# Mutating a minibinder against L-ectoine synthase

The target, L-ectoine synthase from Streptosporangiaceae: MIFRDIADILHTERDVHHEYYRSTRLLLAEDGAGVGLTDTTLNPGTKAAYGYPDRTEIAYCLSGAATAVDLETGEEHAVGPGVLWVAPPGSRFTLAVTEPTRLICVFDPPIEGTGDRRTGPVRR

The starting design, an 86-residue minibinder: MEIYELEREDGSIVYFYPVEDEDGDGYAELFIIEEDPDDPGALEPVLIAHGPNLDWVIDMVYDTAVVFGDDFLLALYEELLRELLQ

Predicted complex (target, then binder):
């Protein structure tokens, strides 16, 4: 049995802070639970694209307000408390956040690592 | 960290930078730098895209530009290709 309290991982390497979002990584691939899980808050004023070529993301909104746009179809969906969406592998979408929006995000396969973010471009 | 520039048609400069994790299955992110609407003169990085790698992130900038008819994002996409594929 895995038991993890978010209070025990705040301010650790699992607790990633950006100016524009916070993401606490409650489950990673190393935990062996079969999925990844984050508790993520997106700050208002952001409009960013998300998606993975080889991973399903399930997102469930606990609080906040945002608009999701499916980049394949152009369809808009309101995001608020109790709204869930599934982004299958290869899907791409935007979220335009109008209030601080807290999401529980589940990843299949689980996300890996807690590597520090690097600065600077990757030259190709 | 390198920060790149995009000159608009009116001569103003928009700054942008990518971030990529080199040590594992990290993420790639693209930020632009904008003036905080609540504190004029304060510059803040704004997340534009988040994905598994830089190529995927750049492709999503293009998809977003097309869906929204956004000429700035299209110009940003072209500059990303120019700067990051040298």
């Amino acid at each position: 049995m895995i038991f993890r309290d978010i209070a025990d991982i705040l301010h650790t390497e699992r607790d990633v802070h950006h100016e524009y979002y916070r993401s606490t990584r409650l489950l990673l691939a190393e935990d062996g639970a079969g999925v990844g899980l984050t508790d993520t808050t997106l700050n208002p004023g952001t409009k960013a694209a998300y998606g993975y070529p080889d991973r399903t993301e399930i997102a469930y909104c606990l609080s906040g307000a945002a608009t999701a746009v499916d980049l394949e179809t152009g369809e808009e969906h309101a995001v608020g408390p109790g709204v869930l969406w599934v982004a299958p592998p290869g899907s791409r979408f935007t979220l335009a956040v109008t209030e601080p929006t807290r999401l529980i995000c589940v990843f299949d396969p689980p996300i890996e690592g807690t590597g520090d973010r690097r600065t600077g471009p990757v030259r190709r | 960290m390198e920060i790149y520039e995009l000159e608009r048609e009116d001569g103003s400069i928009v700054y942008f930078y990518p971030v990529e994790d080199e040590d594992g299955d990290g993420y790639a992110e693209l930020f632009i730098i904008e003036e905080d609407p609540d504190d004029p003169g304060a510059l803040e990085p704004v997340l534009i895209a988040h994905g598994p790698n830089l190529d995927w992130v750049i492709d999503m900038v293009y998809d977003t530009a097309v869906v929204f008819g956004d000429d700035f994002l299209l110009a940003l996409y072209e500059e990303l290709l120019r700067e990051l594929l040298q």

In the starting model, the binder's fourth strand lay along a target strand, with Ile48 and His50 making backbone hydrogen bonds to target Ala49. The binder's first helix covered the adjoining surface, from target Pro53 and Arg92 to Val69 and Leu71, while its third and fourth strands met target Tyr20 and Tyr21. All structures were computed, and changes in binding were judged by a predicted interface score, with nothing measured at the bench.

Each mutant was made from the baseline, the best design up to that point. Residues belong to the binder unless marked as the target's.

## 1. Phe68 to Trp

Changing Phe68 to Trp gave a predicted loss. On the first helix, phenylalanine had rested against target Lys47 and Val69. Tryptophan kept the lysine but exchanged the valine for target Thr94, suggesting that the larger ring fitted this patch less well.

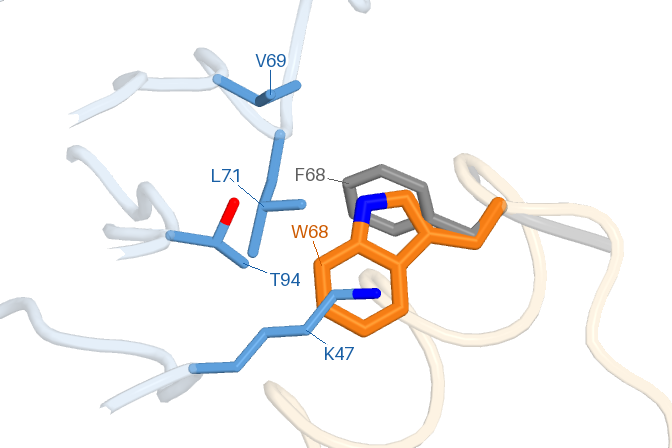
Phe68 to Trp, with the old side chain gray, the new one orange, and target Lys47, Val69, Leu71 and Thr94 blue. Here and below, any dashes link polar atoms that lie close in one sampled model; the text counts only contacts that most of the models share.

## 2. Tyr4 to His and Pro18 to Ile

Tyr4 to His with Pro18 to Ile left the score about level. These positions, on the first and second strands, had no consistent contact with the target before or after, and neither mutation was kept.

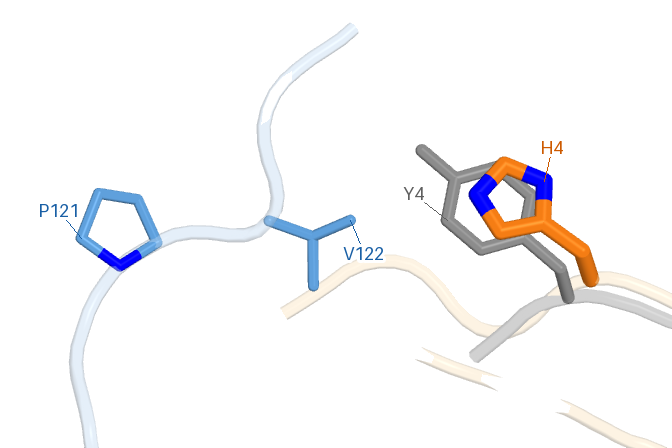
Tyr4 to His, shown with target Pro121 and Val122.

## 3. Asp21 to Glu

Asp21 to Glu made no appreciable difference to predicted binding. The second-strand aspartate had grazed target Asp116, whereas the longer glutamate lay against target Arg117. Asp25 also gained a salt bridge to target Arg55, but the added contacts brought no net advantage, and the baseline stood.

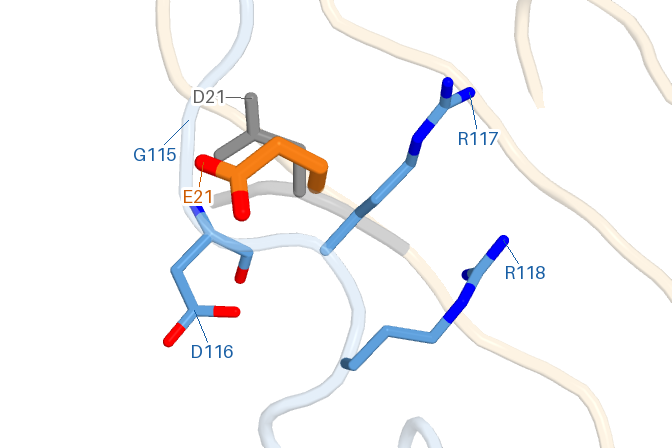
Asp21 to Glu, with target Asp116, Arg117 and Arg118.

## 4. Tyr27 to Asp

The Tyr27 to Asp mutant scored about the same as the baseline and was set aside. On the third strand, a marginal contact with target Arg25 gave way to packing and a hydrogen bond with target Tyr52. Glu29 meanwhile lost its hydrogen bond to target Tyr21, so the changes may have cancelled.

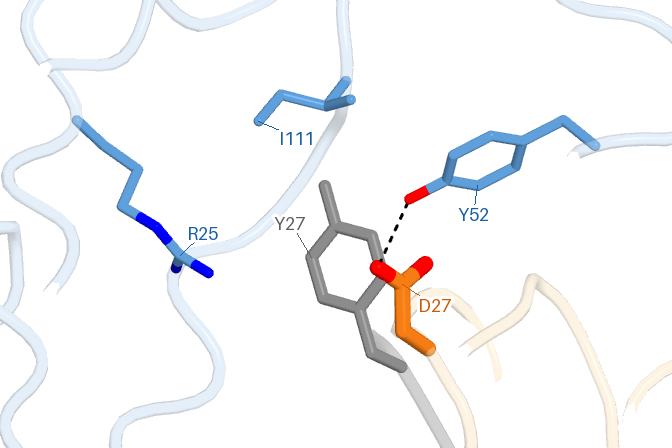
Tyr27 to Asp, with target Arg25, Tyr52 and Ile111.

## 5. Val67 to Lys and Phe68 to Tyr

Combining Val67 to Lys with Phe68 to Tyr produced a large predicted loss. The original helix residues had covered target Leu71, Val69 and Lys47, but the mutant could not be placed reliably. A charge and a hydroxyl may be unwelcome on this largely nonpolar patch, though their effects were not separated.

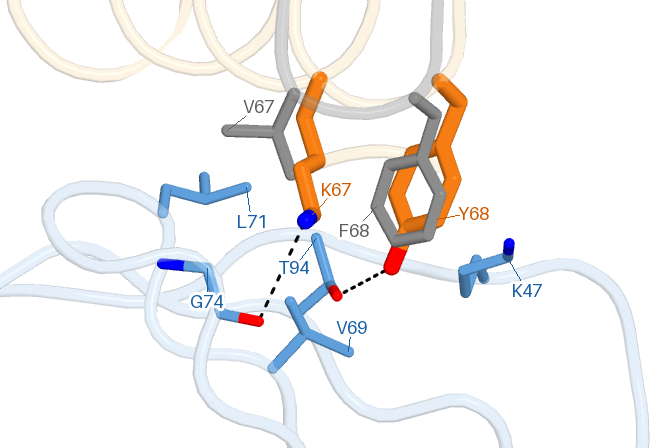
Val67 to Lys and Phe68 to Tyr, with target Lys47, Val69, Leu71 and Thr94.

## 6. Met60 to Leu

With Met60 to Leu, the binder was predicted to bind more tightly, and this became the baseline. Leucine preserved the helix's contacts with target Ala49, Tyr50 and Arg92 and added target Gly51. The pose shifted, bringing Phe31 onto target His18, Ile33 onto target Tyr20 and Leu47 onto target Lys47.

Some Trp56 packing disappeared, as did the salt bridge from Asp59 to target Arg92. The shorter, branched side chain plausibly let the binder settle so that better packing along its sheet outweighed those losses.

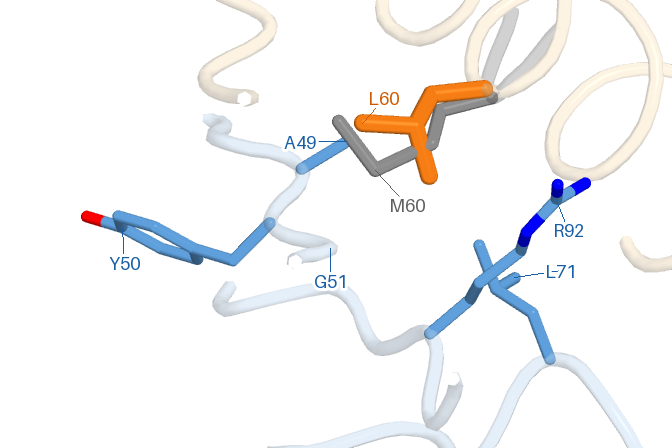
Met60 to Leu, with target Ala49, Tyr50, Gly51 and Arg92.

## 7. Glu35 to Asp

Glu35 to Asp was far inferior by the score. Neither acid made steady contact with the target from this third-strand position, so direct contacts did not explain the result. The pose moved, however, and the packing just acquired by Phe31, Ile33 and Leu47 was lost. Aspartate suits strands less well than glutamate and may have disturbed the sheet.

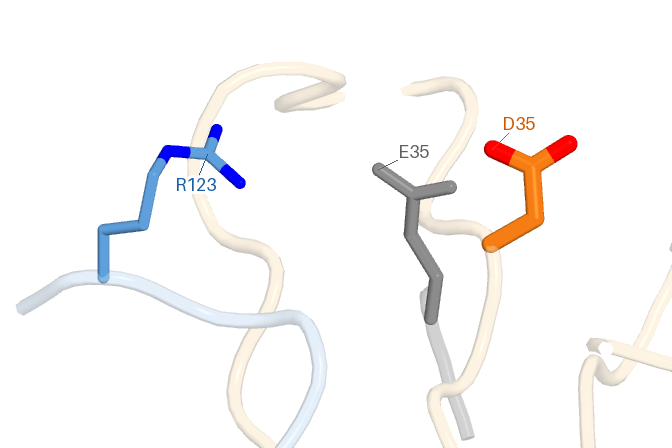
Glu35 to Asp, shown with target Arg123.

## 8. Tyr17 to Met

Mutating Tyr17 to Met led to weaker predicted binding. From the second strand, the ring had lain against target Gly120 and Pro121, while methionine found no lasting partner. The binder also shifted, taking Phe31 and Ile33 off target Tyr20. Aromatic rings pack well on proline, and this one may have helped steady the pose.

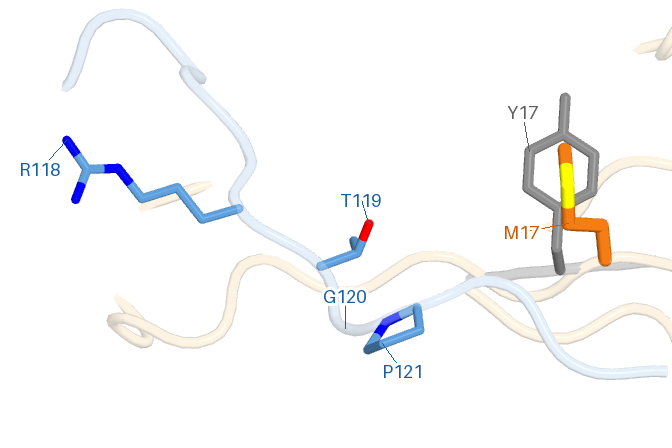
Tyr17 to Met, with the target segment from Arg118 to Pro121.

## 9. Ala42 to Arg

Ala42 to Arg was essentially neutral and was not carried forward. The loop alanine had no regular target partner, and arginine only brushed target Arg124, probably too lightly for the like charges to matter.

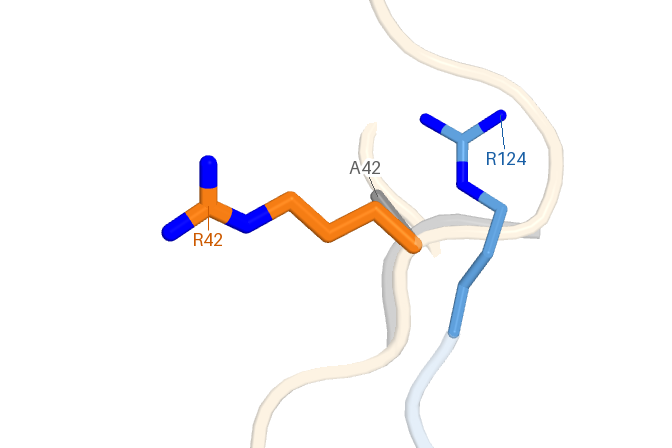
Ala42 to Arg, shown with target Arg124.

## 10. His50 to Ala and Trp56 to Arg

A large predicted loss followed His50 to Ala together with Trp56 to Arg. His50 had packed against target Tyr21 and Tyr50 and paired its backbone with target Ala49 and Gly51. Alanine paired with target Lys47 instead, a change of strand register.

Trp56 had hydrogen-bonded to the backbone of target Gly51 and leaned on target Pro53 and Arg92, whereas arginine formed a salt bridge with target Glu19. Removing both rings probably cost the packing that held the strands in register.

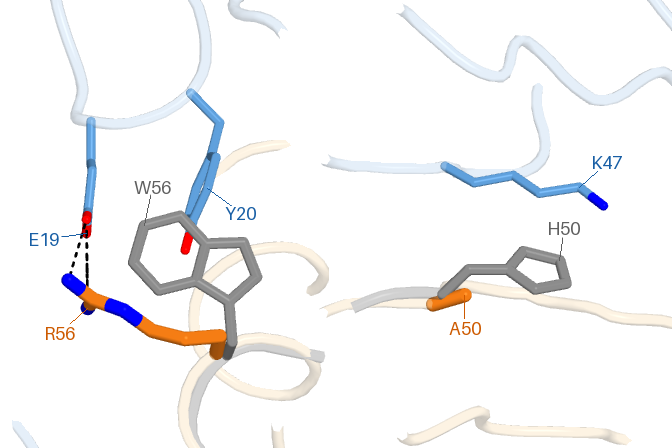
His50 to Ala and Trp56 to Arg, with the old binder laid onto the new pose beside target Glu19, Tyr20 and Lys47.

## 11. Glu29 to Asp and Pro52 to Ile

The mutant carrying Glu29 to Asp and Pro52 to Ile was predicted to bind much more weakly. On the third strand, aspartate retained the hydrogen bond to target Tyr21 but lost the packing against it, and sat near the like charge of target Asp116. In the loop, proline had touched target Tyr52 and Pro53, and isoleucine kept only the latter. Either change could have been responsible.

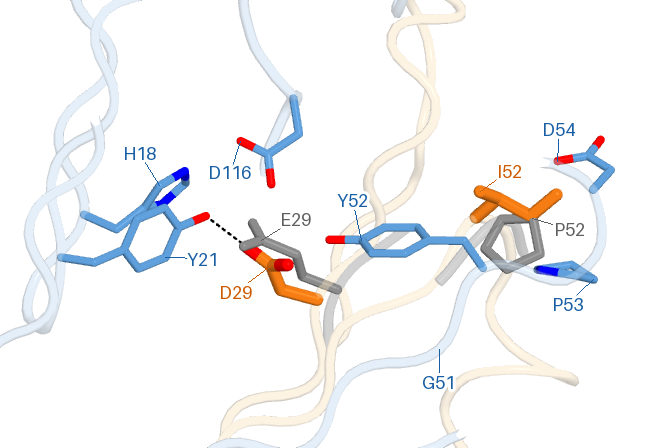
Glu29 to Asp and Pro52 to Ile, with target Tyr21, Tyr52, Pro53 and Asp116.

## 12. Tyr15 to Phe and Phe68 to Val

Tyr15 to Phe plus Phe68 to Val scored far below the baseline. Tyr15, on the second strand, had contacted target Pro121, and Phe68 had contacted target Val69. No dependable pose emerged for the mutant. Valine may have been too short to replace the ring, but the missing hydroxyl at position 15 could also have counted.

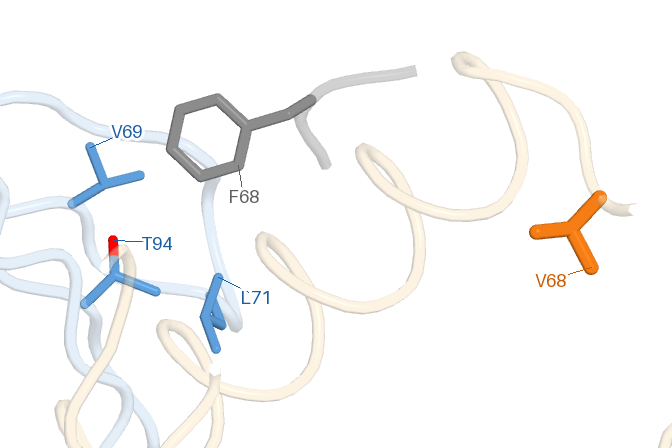
Phe68 to Val, with the mutant laid onto the earlier pose beside target Val69, Leu71 and Thr94.

## 13. Ala49 to Phe and Leu60 to Met

Pairing Ala49 to Phe with Leu60 to Met brought a large predicted loss. The new fourth-strand ring made fuller contact with the target's own Ala49, but position 60 no longer reached target Gly51, and His50 lost its backbone bond to that glycine. Ile33 also left target Tyr20. This agreed with the earlier preference for leucine, although the bulky phenylalanine may have contributed.

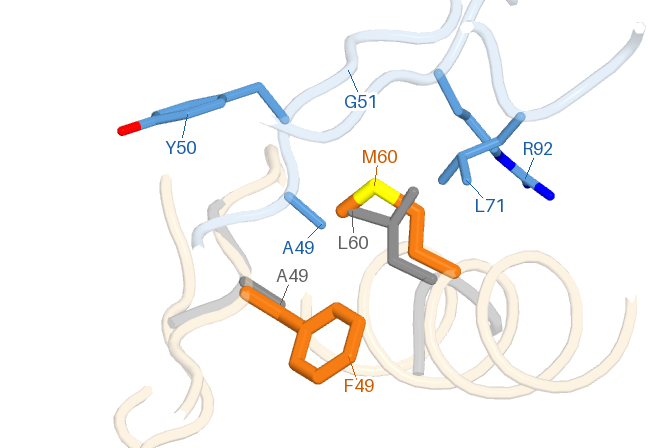
Ala49 to Phe and Leu60 to Met, with target Ala49, Tyr50, Gly51 and Arg92.

## 14. Pro45 to Lys and Trp56 to His

Pro45 to Lys with Trp56 to His proved far inferior by the score. The prediction settled on no trustworthy arrangement. In the baseline, Pro45 on the fourth strand had met target Tyr20, and Trp56 had spanned target Gly51, Pro53 and Arg92. Histidine offers much less surface than tryptophan, a plausible cost that could not be separated from the lysine's.

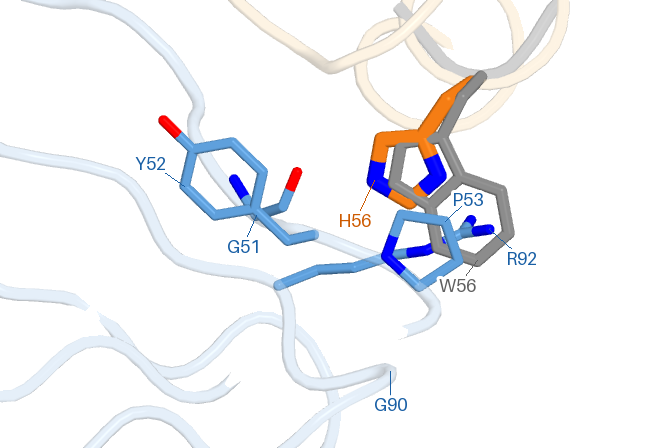
Trp56 to His, with target Gly51, Tyr52, Pro53 and Arg92.

## 15. Ile3 to Val and Leu47 to Gln

Introducing Ile3 to Val and Leu47 to Gln weakened predicted binding sharply. Leucine on the fourth strand had lain along target Lys47, Ala48 and Ala49, while glutamine made only glancing contacts in a shifted pose. Ile48 lost its backbone bond to target Lys47, and the shortened loop residue at position 3 lost target Pro121. A polar amide was probably a poor substitute where the strands met, though it was not tested alone.

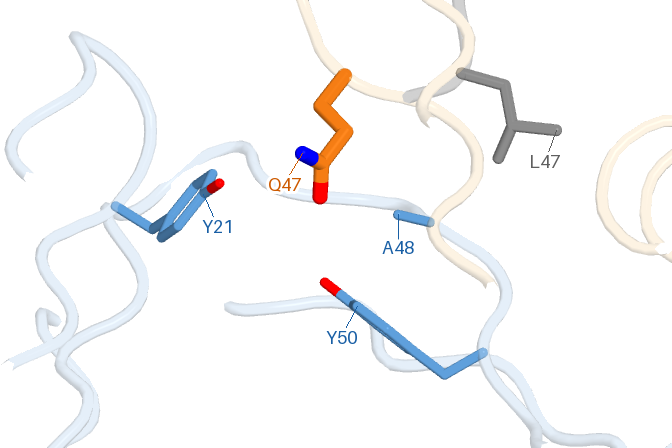
Leu47 to Gln, with the old binder laid onto the new pose beside target Tyr21, Ala48 and Tyr50.

## 16. Phe31 to Gln and Leu47 to Met

Phe31 to Gln and Leu47 to Met together gave a large predicted loss. The third-strand phenylalanine had packed against target His18 and Tyr20, which glutamine scarcely reached. Methionine likewise only skimmed the target strand that leucine had covered. Ile48 picked up target Thr46, apparently too little to offset two loosened patches.

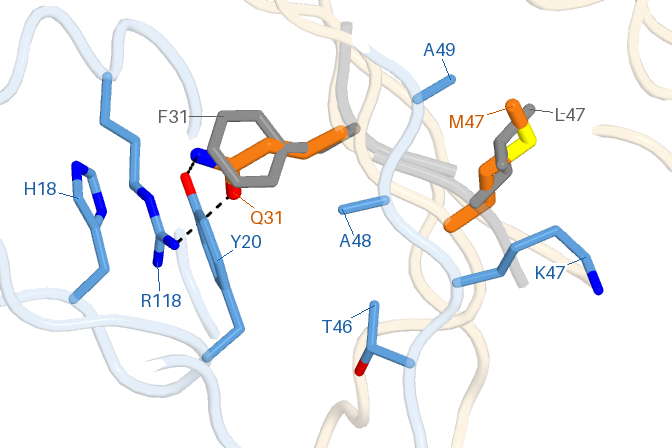
Phe31 to Gln and Leu47 to Met, with target His18, Tyr20, Lys47, Ala48 and Ala49.

## 17. His50 to Ala and Gly51 to Ala

The combination of His50 to Ala and Gly51 to Ala was inferior by the score. Position 50 kept its backbone bonds and its contact with target Tyr50 but lost target Tyr21, while its strand neighbour remained at the margin of the interface. The pose shifted, and Ile33 and Pro45 came off target Tyr20. Strand pairing alone seemed insufficient to preserve the surrounding packing.

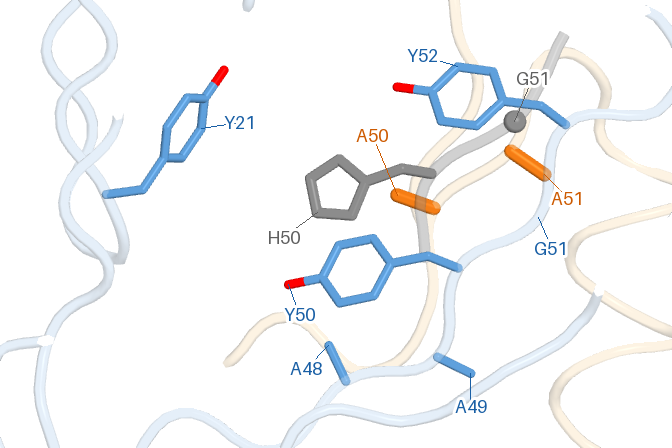
His50 to Ala and Gly51 to Ala, with target Tyr21, Ala49, Tyr50 and Gly51.

## 18. Tyr27 to Met and Pro45 to Val

Tyr27 to Met with Pro45 to Val yielded a predicted gain, and both entered the baseline. Methionine kept the contact with target Tyr52, extended to target Ile111 and Arg117, and made a backbone hydrogen bond to that arginine. Val19 and Glu29 also packed against the arginine, and Asp25 formed a salt bridge with it.

Valine stayed on target Tyr20, although Ile48 lost that ring and Asp63 lost target Leu71. The flexible methionine may have helped accommodate target Arg117, but valine also suits a strand better than proline, so the credit belonged to the pair.

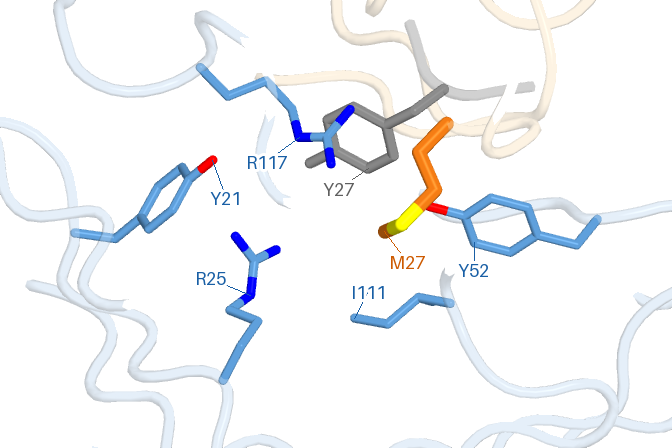
Tyr27 to Met, with target Tyr52, Ile111 and Arg117.

## 19. His50 to Phe

The His50 to Phe mutant was predicted to bind more weakly, so histidine stayed. Phenylalanine retained the backbone bonds and the packing against target Tyr21 and Tyr50, and added target Ala48. Glu29 even gained a salt bridge to target Arg117. The contacts offered no explanation for the loss, though the smaller, more polar imidazole may suit the site better.

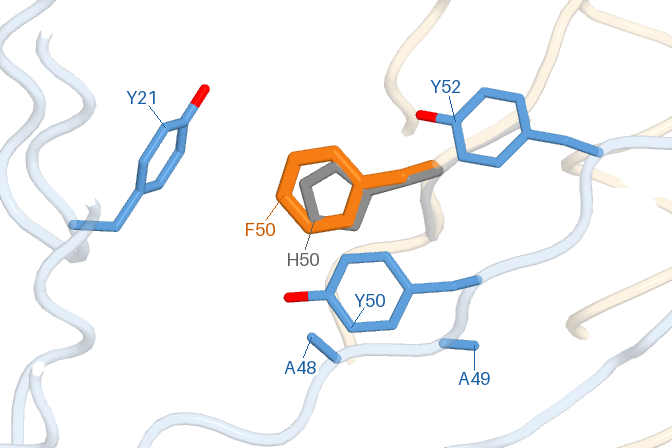
His50 to Phe, with target Tyr21, Ala48, Ala49 and Tyr50.

## The final design and what the target wants

The best design was mutant 18, carrying Tyr27 to Met, Pro45 to Val and Met60 to Leu. It was far superior to the start by the score, and its interface was predicted with confidence.

Final sequence: MEIYELEREDGSIVYFYPVEDEDGDGMAELFIIEEDPDDPGALEVVLIAHGPNLDWVIDLVYDTAVVFGDDFLLALYEELLRELLQ

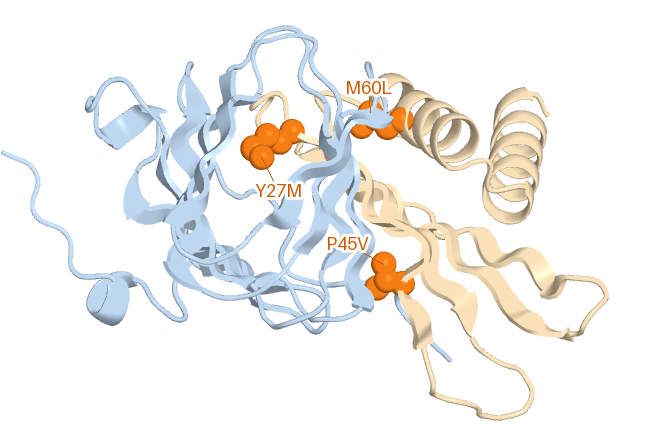
The final complex, with the target pale blue, the binder pale orange and side chains that differ from the start as orange spheres.

The predictions favored a binder strand paired through Ile48 and His50 to the backbone of target Lys47, Ala49 and Gly51, with close packing on either side. Single mutations gave the clearest preferences: leucine over methionine at 60, histidine over phenylalanine at 50, phenylalanine over tryptophan at 68, and tyrosine over methionine at 17. Glutamate was preferred to aspartate at 35 despite having no steady target contact.

Paired mutations supported, less directly, nonpolar Leu47 on the target strand, aromatic Phe31 by target His18 and Tyr20, and Pro52 and the broad ring of Trp56 by target Pro53. They also favored the longer acid Glu29 at target Tyr21, flexible Met27 beside target Arg117, and compact Val45 on target Tyr20.

On this computed evidence, the changes to avoid were polar or charged replacements at the nonpolar contacts, smaller side chains in place of the interface rings, and anything that pulled the binder's sheet away from target His18 and Tyr20. An added contact or salt bridge did not by itself ensure a predicted gain.